Q: The target is the CTLH domain-containing protein from Acrocarpospora corrugata.

Target sequence: MAQDKAAEMLRNLVSFLRARSWNDSRRILDEHPELLYSAASDMLAIMIQDPQTTAMVYPGLSQAKRDPLLREHLGLLRRCREVGVGRAFAELEGR

Starting nanobody: QVQLVESGGGLVQAGGSLRLSCAASGSILSFFLIGWYRQAPGKERELVAAIFGSGSGTYYADSVKGRFTISRDNAKNTVYLQMNSLKPEDTAVYYCAAIGLDEDFDYWGQGTQVTVSS

Backbone model:
């Protein structure tokens, strides 16, 4: 029970990366604010550099498709920390 | 199924060093994360150091950067945590973990106590 909670942030990060819409992405960040701490974005930045790890996150996508998707999510997390979730997603929708 | 057994904990004076070992009974190379968590009395368990995927990327908590080094010996199916310049605030039970993405179960060792006296 307590051990499952310790791994929870990592699984929530993967759920955020796998969201099928930006509405779901935002919902996940609202529900799991720990994803806005630097540990989550630091882990994601490290994960991006390991193709075996990124293939586990997005099975069935080529590296060429995984890389820009992961970098977009990393940028989004960092922007959410800078300006708040609401502003960051408004900027995303204006693009 | 994987069993993880930690060793190397103990009592050490501040400024000292310890090396923790985590021997695995099965393959750990396919897990999303293999690494070390710690839990101090009255605190939540926290990730200390980790190796992702094939071992090309490592993560360290800010509180241990520059002092702790995680490594893996694939031939021995063992993960290590070299802990240098230990401080009393490093006192905790240290757990080895192998964490998957779609797992009903994560694999955790029994924990090893590290106590750093001033």
């Amino acid at each position: 029970m307590a051990q499952d909670k310790a791994a929870e942030m990592l699984r929530n990060l993967v759920s955020f990366l796998r969201a099928r819409s930006w509405n779901d992405s935002r919902r996940i960040l609202d529900e799991h604010p720990e994803l806005l701490y630097s540990a989550a974005s630091d882990m994601l930045a490290i994960m991006i550099q390991d193709p075996q790890t990124t293939a586990m996150v997005y099975p069935g996508l080529s590296q060429a498709k995984r890389d820009p998707l992961l970098r977009e999510h990393l940028g989004l997390l960092r922007r959410c920390r800078e300006v708040g979730v609401g502003r960051a997603f408004a900027e995303l929708e204006g693009r | 199924q994987v069993q993880l057994v930690e060793s190397g904990g103990g009592l050490v004076q501040a400024g000292g060093s310890l090396r923790l070992s985590c021997a695995a009974s099965g393959s750990i190379l396919s897990f999303f994360l293999i690494g070390w968590y710690r839990q101090a009395p009255g605190k939540e368990r926290e990730l200390v150091a980790a190796i992702f995927g094939s071992g090309s990327g490592t993560y360290y908590a800010d509180s241990v950067k520059g002092r702790f080094t995680i490594s893996r010996d694939n031939a021995k199916n063992t993960v290590y945590l070299q802990m240098n310049s230990l401080k009393p605030e490093d006192t905790a039970v240290y757990y080895c973990a192998a964490i998957g993405l779609d797992e009903d179960f994560d694999y955790w060792g029994q924990g090893t106590q590290v106590t750093v006296s001033s």

A: Every structure and outcome here comes from prediction, and none from measurement.

Q: With residues numbered sequentially along each chain, what does p.Phe32Asn + p.Tyr59Gln do to the nanobody?

A: It ranks far worse than the starting design, which remains the template. Phe32 in CDR1 lies against the target's Leu10, Val14, Met47, Thr53, Met56 and Val57, while Tyr59 in CDR2 covers target Met43 and Ile46. With small polar amides replacing both rings, no reliable pose emerges. Lost hydrophobic packing is the likely cause, though neither edit is tested alone.

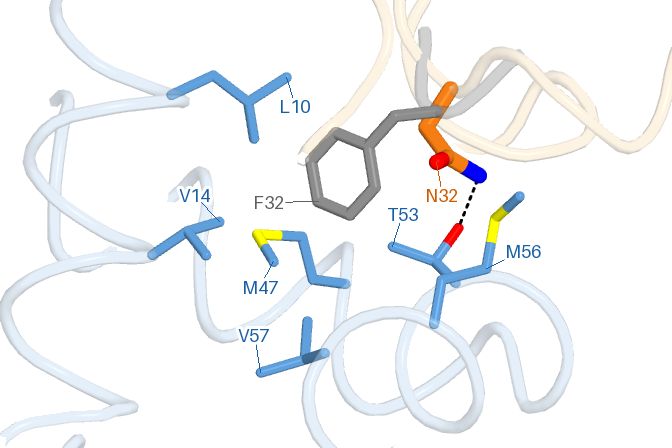
The p.Phe32Asn site with target Leu10, Val14, Met47, Thr53, Met56 and Val57; close-ups show old side chains in gray, new ones in orange and target residues in blue. Each close-up shows one of several predicted models, with close polar atoms joined by dashes; the text follows the consensus of the predictions, so the two can differ.

Q: What about p.Phe105Tyr in CDR3?

A: The ranking is about the same, so the template stays. Neither ring keeps a steady hold on the target, which suggests the added hydroxyl has nothing to engage.

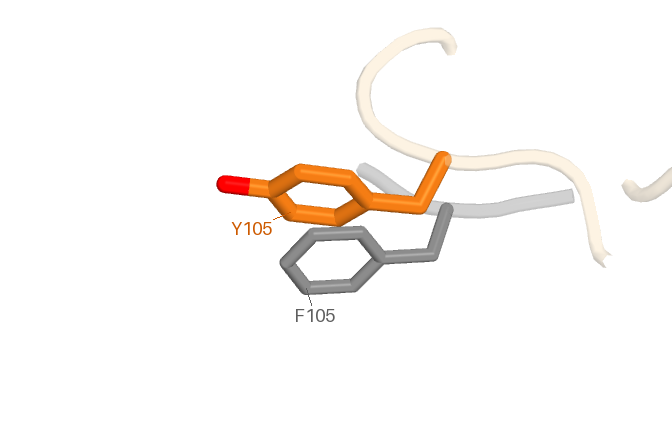
The p.Phe105Tyr site, with no target residue near enough to draw.

Q: How does p.Leu29Ser + p.Gly53Ala fare?

A: This variant ranks better and becomes the template. Position 29 in CDR1 has no steady target contact before or after. In CDR2, Gly53's backbone hydrogen bond to target Thr53 disappears with alanine, while the binder's Tyr59 picks up target Ala39. These contacts do not readily explain the gain, and neither edit can be credited alone.

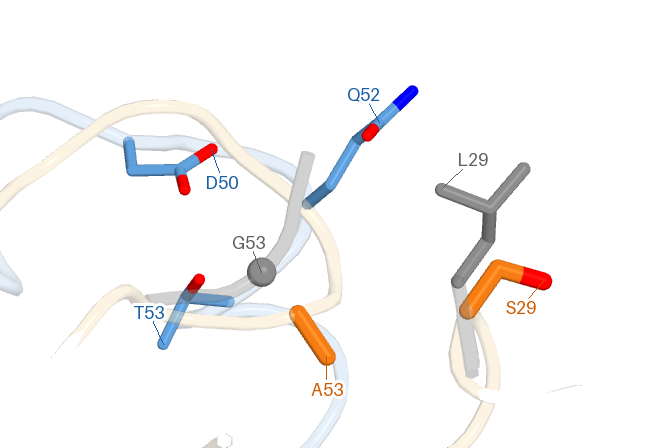
The p.Gly53Ala and p.Leu29Ser edits, with target Asp50, Gln52 and Thr53.

Q: And p.Ser54Gly + p.Ile99Met?

A: The pair is predicted to be advantageous, and both edits join the template. In CDR2, Ser54 rests against target Gln52, whereas Gly54 hydrogen-bonds through its backbone to target Asp50. In CDR3, Met99 keeps isoleucine's contacts with target Ala7 and Leu10 and also reaches Arg11. The binder's Ala53 gains a backbone bond to target Thr53, although its Phe32 and Leu33 leave target Leu10. Glycine's backbone freedom, methionine's flexible reach, or both may help.

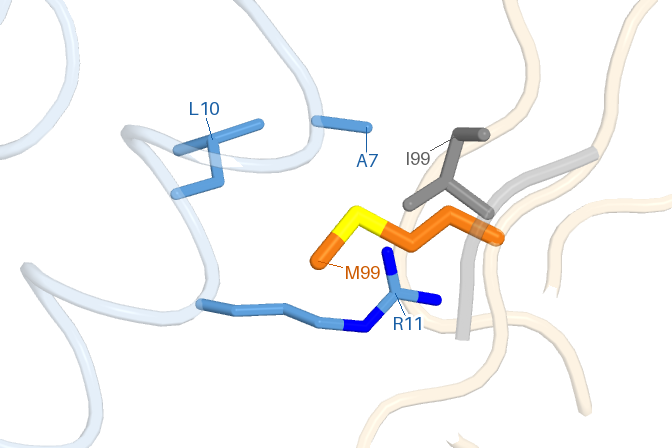
The p.Ile99Met site with target Ala7, Leu10 and Arg11.

Q: What happens with p.Leu101Asn + p.Glu103Arg in CDR3?

A: They are predicted to be severely damaging and are dropped. Leu101 sits against target Val14 and Met56, but Asn101 finds no steady partner, and the binder's Phe32 also loses Val14. Position 103 keeps its backbone bond to target Arg11, and the binder's Asp104 gains a salt bridge there. Losing the hydrophobic contact probably costs more than that returns, though the new positive charge near Arg11 could also hurt.

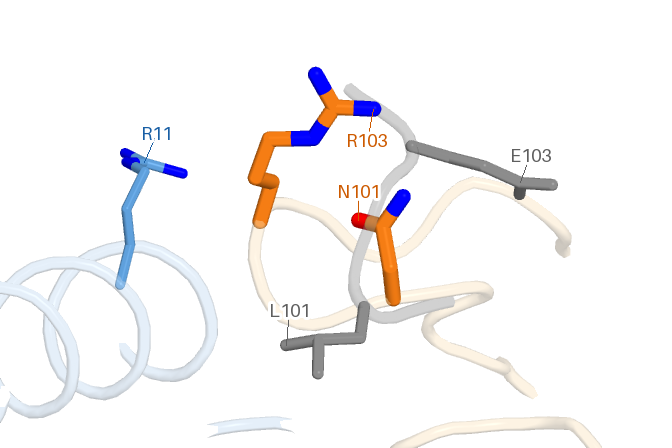
The p.Glu103Arg and p.Leu101Asn edits with target Arg11, the old binder overlaid on the new pose.

Q: Where does p.Thr58Leu + p.Met99Glu land?

A: It ranks far worse than the template. CDR2 position 58 only grazes target Ile46 either way. Glu99 trades methionine's packing against target Ala7, Leu10 and Arg11 for a salt bridge to Arg11, and binder residues 100 and 103 lose their backbone bonds to that arginine. A carboxylate seems ill suited to this partly nonpolar spot, although Leu58 may contribute.

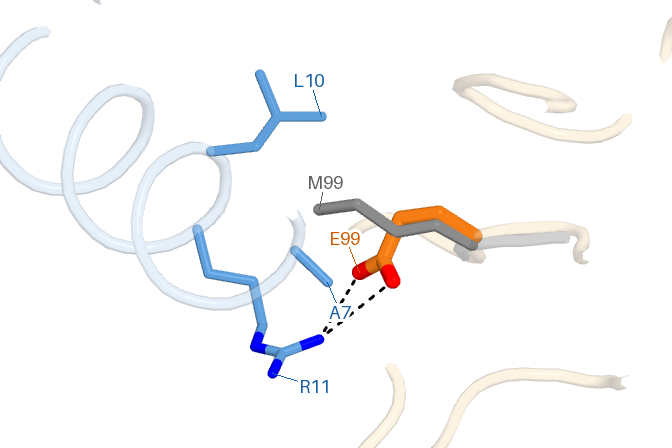
The p.Met99Glu site with target Ala7, Leu10 and Arg11.

Q: How about p.Ala53Val + p.Asp102His?

A: This one ranks worse and is set aside. In the current template, Ala53 nestles against target Thr53 and Met56, with a backbone bond to Thr53. Valine keeps all that and adds target Gln52. In CDR3, Asp102's salt bridge to target Arg18 gives way to a faint histidine contact. Either the branched side chain in CDR2 or the lost charge pair could be responsible.

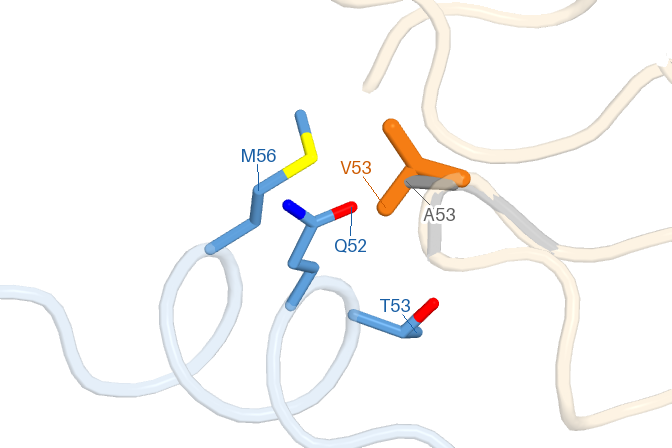
The p.Ala53Val site with target Gln52, Thr53 and Met56.

Q: What comes of p.Gly54Tyr + p.Tyr59Asp in CDR2?

A: The variant ranks far worse, so the template stands. Gly54's bond to target Asp50 and Tyr59's cover over target Met43 and Ile46 vanish as the nanobody adopts a different pose. Tyr54 now meets target Gly75, Leu76, Arg79 and Leu92, and Asp59 pairs with target Arg71. Added bulk at 54, or a charge facing a hydrophobic patch at 59, plausibly disfavors the original fit.

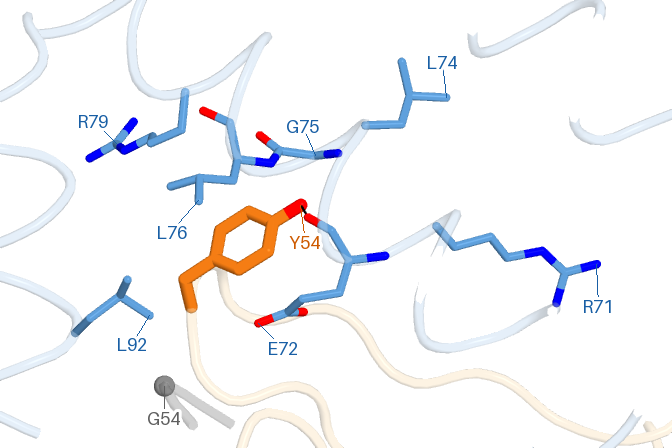
The p.Gly54Tyr site with target Arg71, Gly75, Leu76, Arg79 and Leu92, the old binder overlaid on the new pose.

Q: And p.Gly100Gln + p.Asp102Ser in CDR3?

A: These edits are predicted to be tolerated, ranking about level with the template, and are not kept. Gln100 preserves the backbone bond to target Arg11, while Ser102 gives up the salt bridge to target Arg18. That bridge therefore looks dispensable, unless glutamine or new contacts elsewhere, such as the binder's Leu33 with target Leu10, offset its loss.

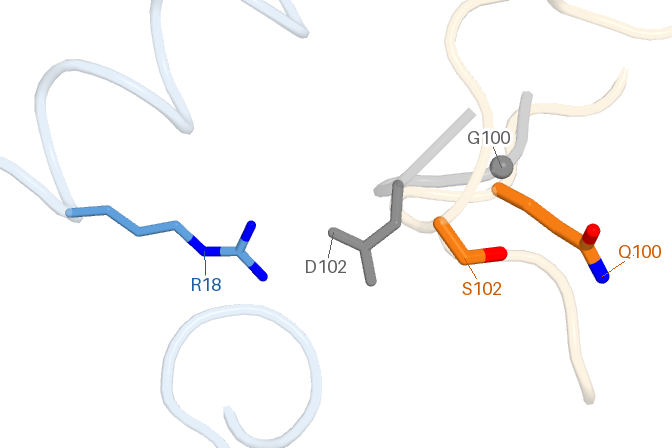
The p.Gly100Gln and p.Asp102Ser edits, with target Arg18.

Q: What does p.Ser29Asn + p.Gly54Asn do?

A: It ranks far worse and is discarded. In the template, Ser29 now makes a backbone hydrogen bond with target Gln52, and Gly54 makes one with target Asp50. With both asparagines, the model cannot place the nanobody reliably. The CDR2 turn may depend on glycine's flexibility, but an effect from position 29 cannot be excluded.

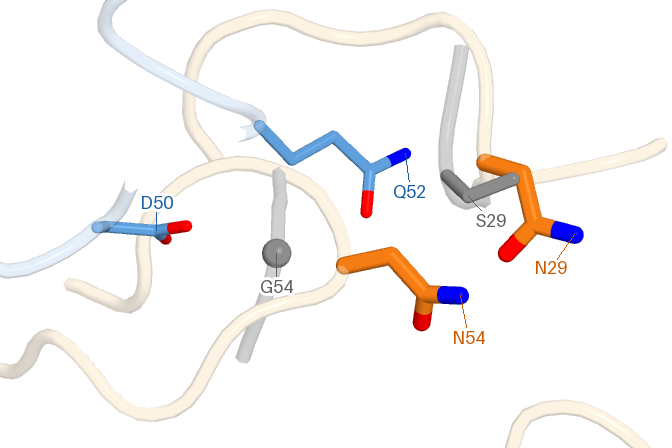
The p.Gly54Asn and p.Ser29Asn edits, with target Asp50 and Gln52.

Q: How does p.Gly54Tyr + p.Ser56Phe compare?

A: It is predicted to be severely damaging, leaving the template unchanged. Gly54 and Ser56 both hydrogen-bond through the backbone to target Asp50, and Ser56 also leans on it. With aromatic rings at both positions, no dependable pose remains. This CDR2 turn probably needs small residues to wrap the aspartate, although Tyr54 is never tested alone.

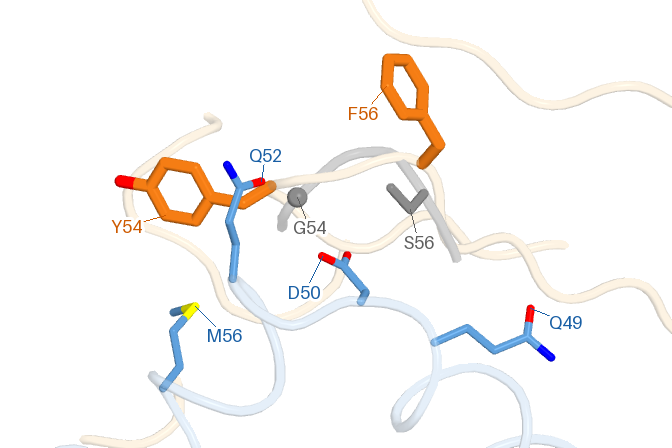
The p.Gly54Tyr and p.Ser56Phe edits, with target Gln49, Asp50, Gln52 and Met56.

Q: What about p.Phe52Val in CDR2?

A: On its own, this edit ranks far worse and is not kept. Phe52 spans target Met43, Ile46, Met47, Asp50 and Thr53. Valine retains only Asp50 and Thr53, and the binder's Ser56 loses its hold on Asp50. The binder's Leu33 picks up Met43, but apparently cannot replace the ring. Being hydrophobic seems insufficient here without the right reach and shape.

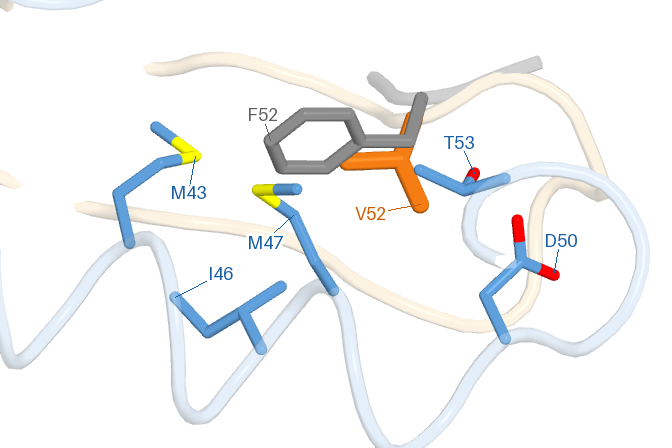
The p.Phe52Val site with target Met43, Ile46, Met47, Asp50 and Thr53.

Q: And p.Phe31Trp + p.Phe52Trp?

A: The pair ranks far worse than the template. CDR1 position 31 just brushes target Met56 with either ring. Trp52 keeps target Met47, Asp50 and Thr53 but, like valine, loses Met43 and Ile46. A smaller and a larger replacement both miss those residues, suggesting that phenylalanine's shape matters, though Trp31 may share the cost.

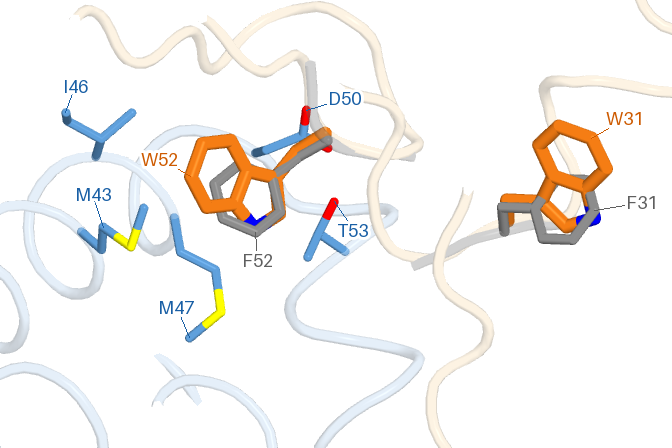
The p.Phe52Trp and p.Phe31Trp edits, with target Met43, Ile46, Met47, Asp50 and Thr53.

Q: What is the outcome of p.Ala53Tyr?

A: It is predicted to be damaging, so alanine stays. Tyrosine keeps the backbone bond to target Thr53 and the contact with target Met56, but its packing shifts from Thr53 to Gln52. The binder's Gly54 gains a backbone bond to Thr53, while its Gly100 loses the one to target Arg11. Together with the valine variant, this suggests that a small side chain fits best.

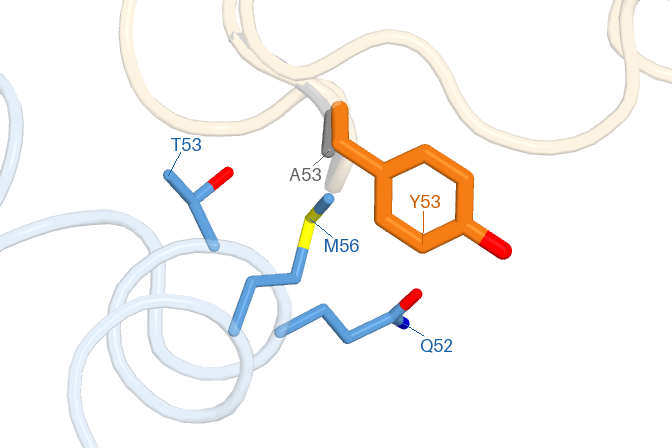
The p.Ala53Tyr site with target Gln52, Thr53 and Met56.

Q: How does p.Gly100Arg in CDR3 fare?

A: It ranks better and becomes the new template. Arginine makes the same backbone bond to target Arg11 as glycine, with no new side-chain contact, so the contacts leave the gain unexplained. It might steady the loop or complement the binder's nearby acidic residues, but that is conjecture.

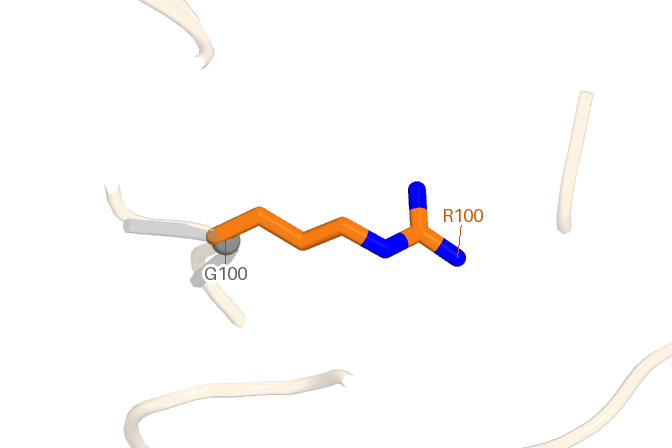
The p.Gly100Arg site, with no target residue near enough to draw.

Q: What happens with p.Ile34Met + p.Phe105Tyr?

A: The ranking holds about level, and the template is retained. CDR1 position 34 has no steady target contact with either residue. Position 105 now bonds to target Arg11 through its backbone, which both aromatic residues do, so the hydroxyl again seems to add little.

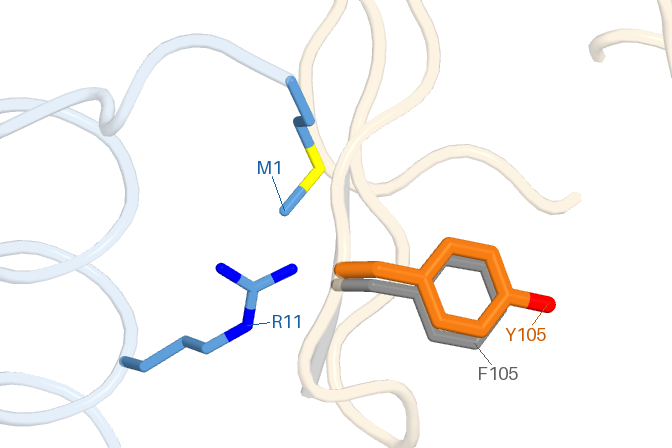
The p.Phe105Tyr site with target Met1 and Arg11.

Q: And p.Phe31Val + p.Arg100Trp?

A: This variant ranks worse and is not carried forward. Position 31 still only skims target Met56, and Trp100 keeps the backbone bond to target Arg11. The contacts do not account for the drop, which could come from either edit.

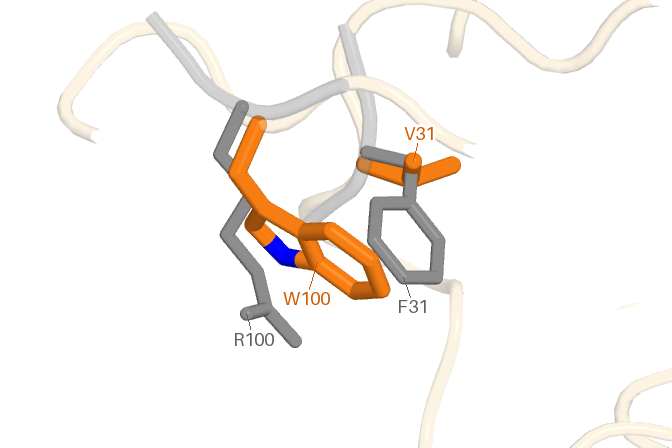
The p.Arg100Trp and p.Phe31Val edits, with no target residue near enough to draw.

Q: Which design is best overall?

A: The template carrying p.Leu29Ser + p.Gly53Ala + p.Ser54Gly + p.Ile99Met + p.Gly100Arg ranks far better than the start, with a confidently predicted interface.

Its sequence: QVQLVESGGGLVQAGGSLRLSCAASGSISSFFLIGWYRQAPGKERELVAAIFAGGSGTYYADSVKGRFTISRDNAKNTVYLQMNSLKPEDTAVYYCAAMRLDEDFDYWGQGTQVTVSS

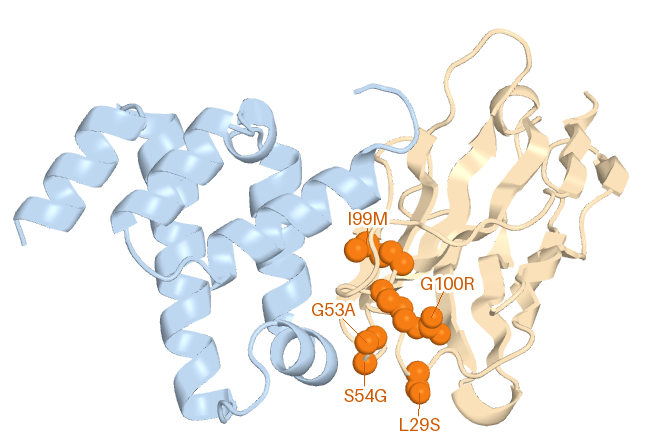
The whole final complex, with the target pale blue, the binder pale orange and side chains that differ from the start as orange spheres.

Q: What does this target want from a binder?

A: The predictions favor hydrophobic side chains over its helical face. The binder's Phe32 and Leu101 share target Val14 and Met56, with Phe32 extending to Met47, Thr53 and Val57. Its Phe52 and Tyr59 cover target Met43 and Ile46, and its Met99 lies along target Ala7, Leu10 and Arg11. Phe52 has the most direct support, since the others change only in pairs.

They also favor small residues in CDR2: alanine at 53 against target Thr53, then glycines and serine from 54 to 57, whose backbone wraps target Asp50. In CDR3, the backbone at 100, 103 and 105 holds target Arg11, helped by a salt bridge from Asp106. Arginine is preferred at 100, for reasons the contacts do not reveal.

The predictions argue against polar or charged replacements at the hydrophobic positions, resizing Phe52, and adding bulk at 53, 54 or 56. A new salt bridge does not make up for lost hydrophobic packing in any of these variants.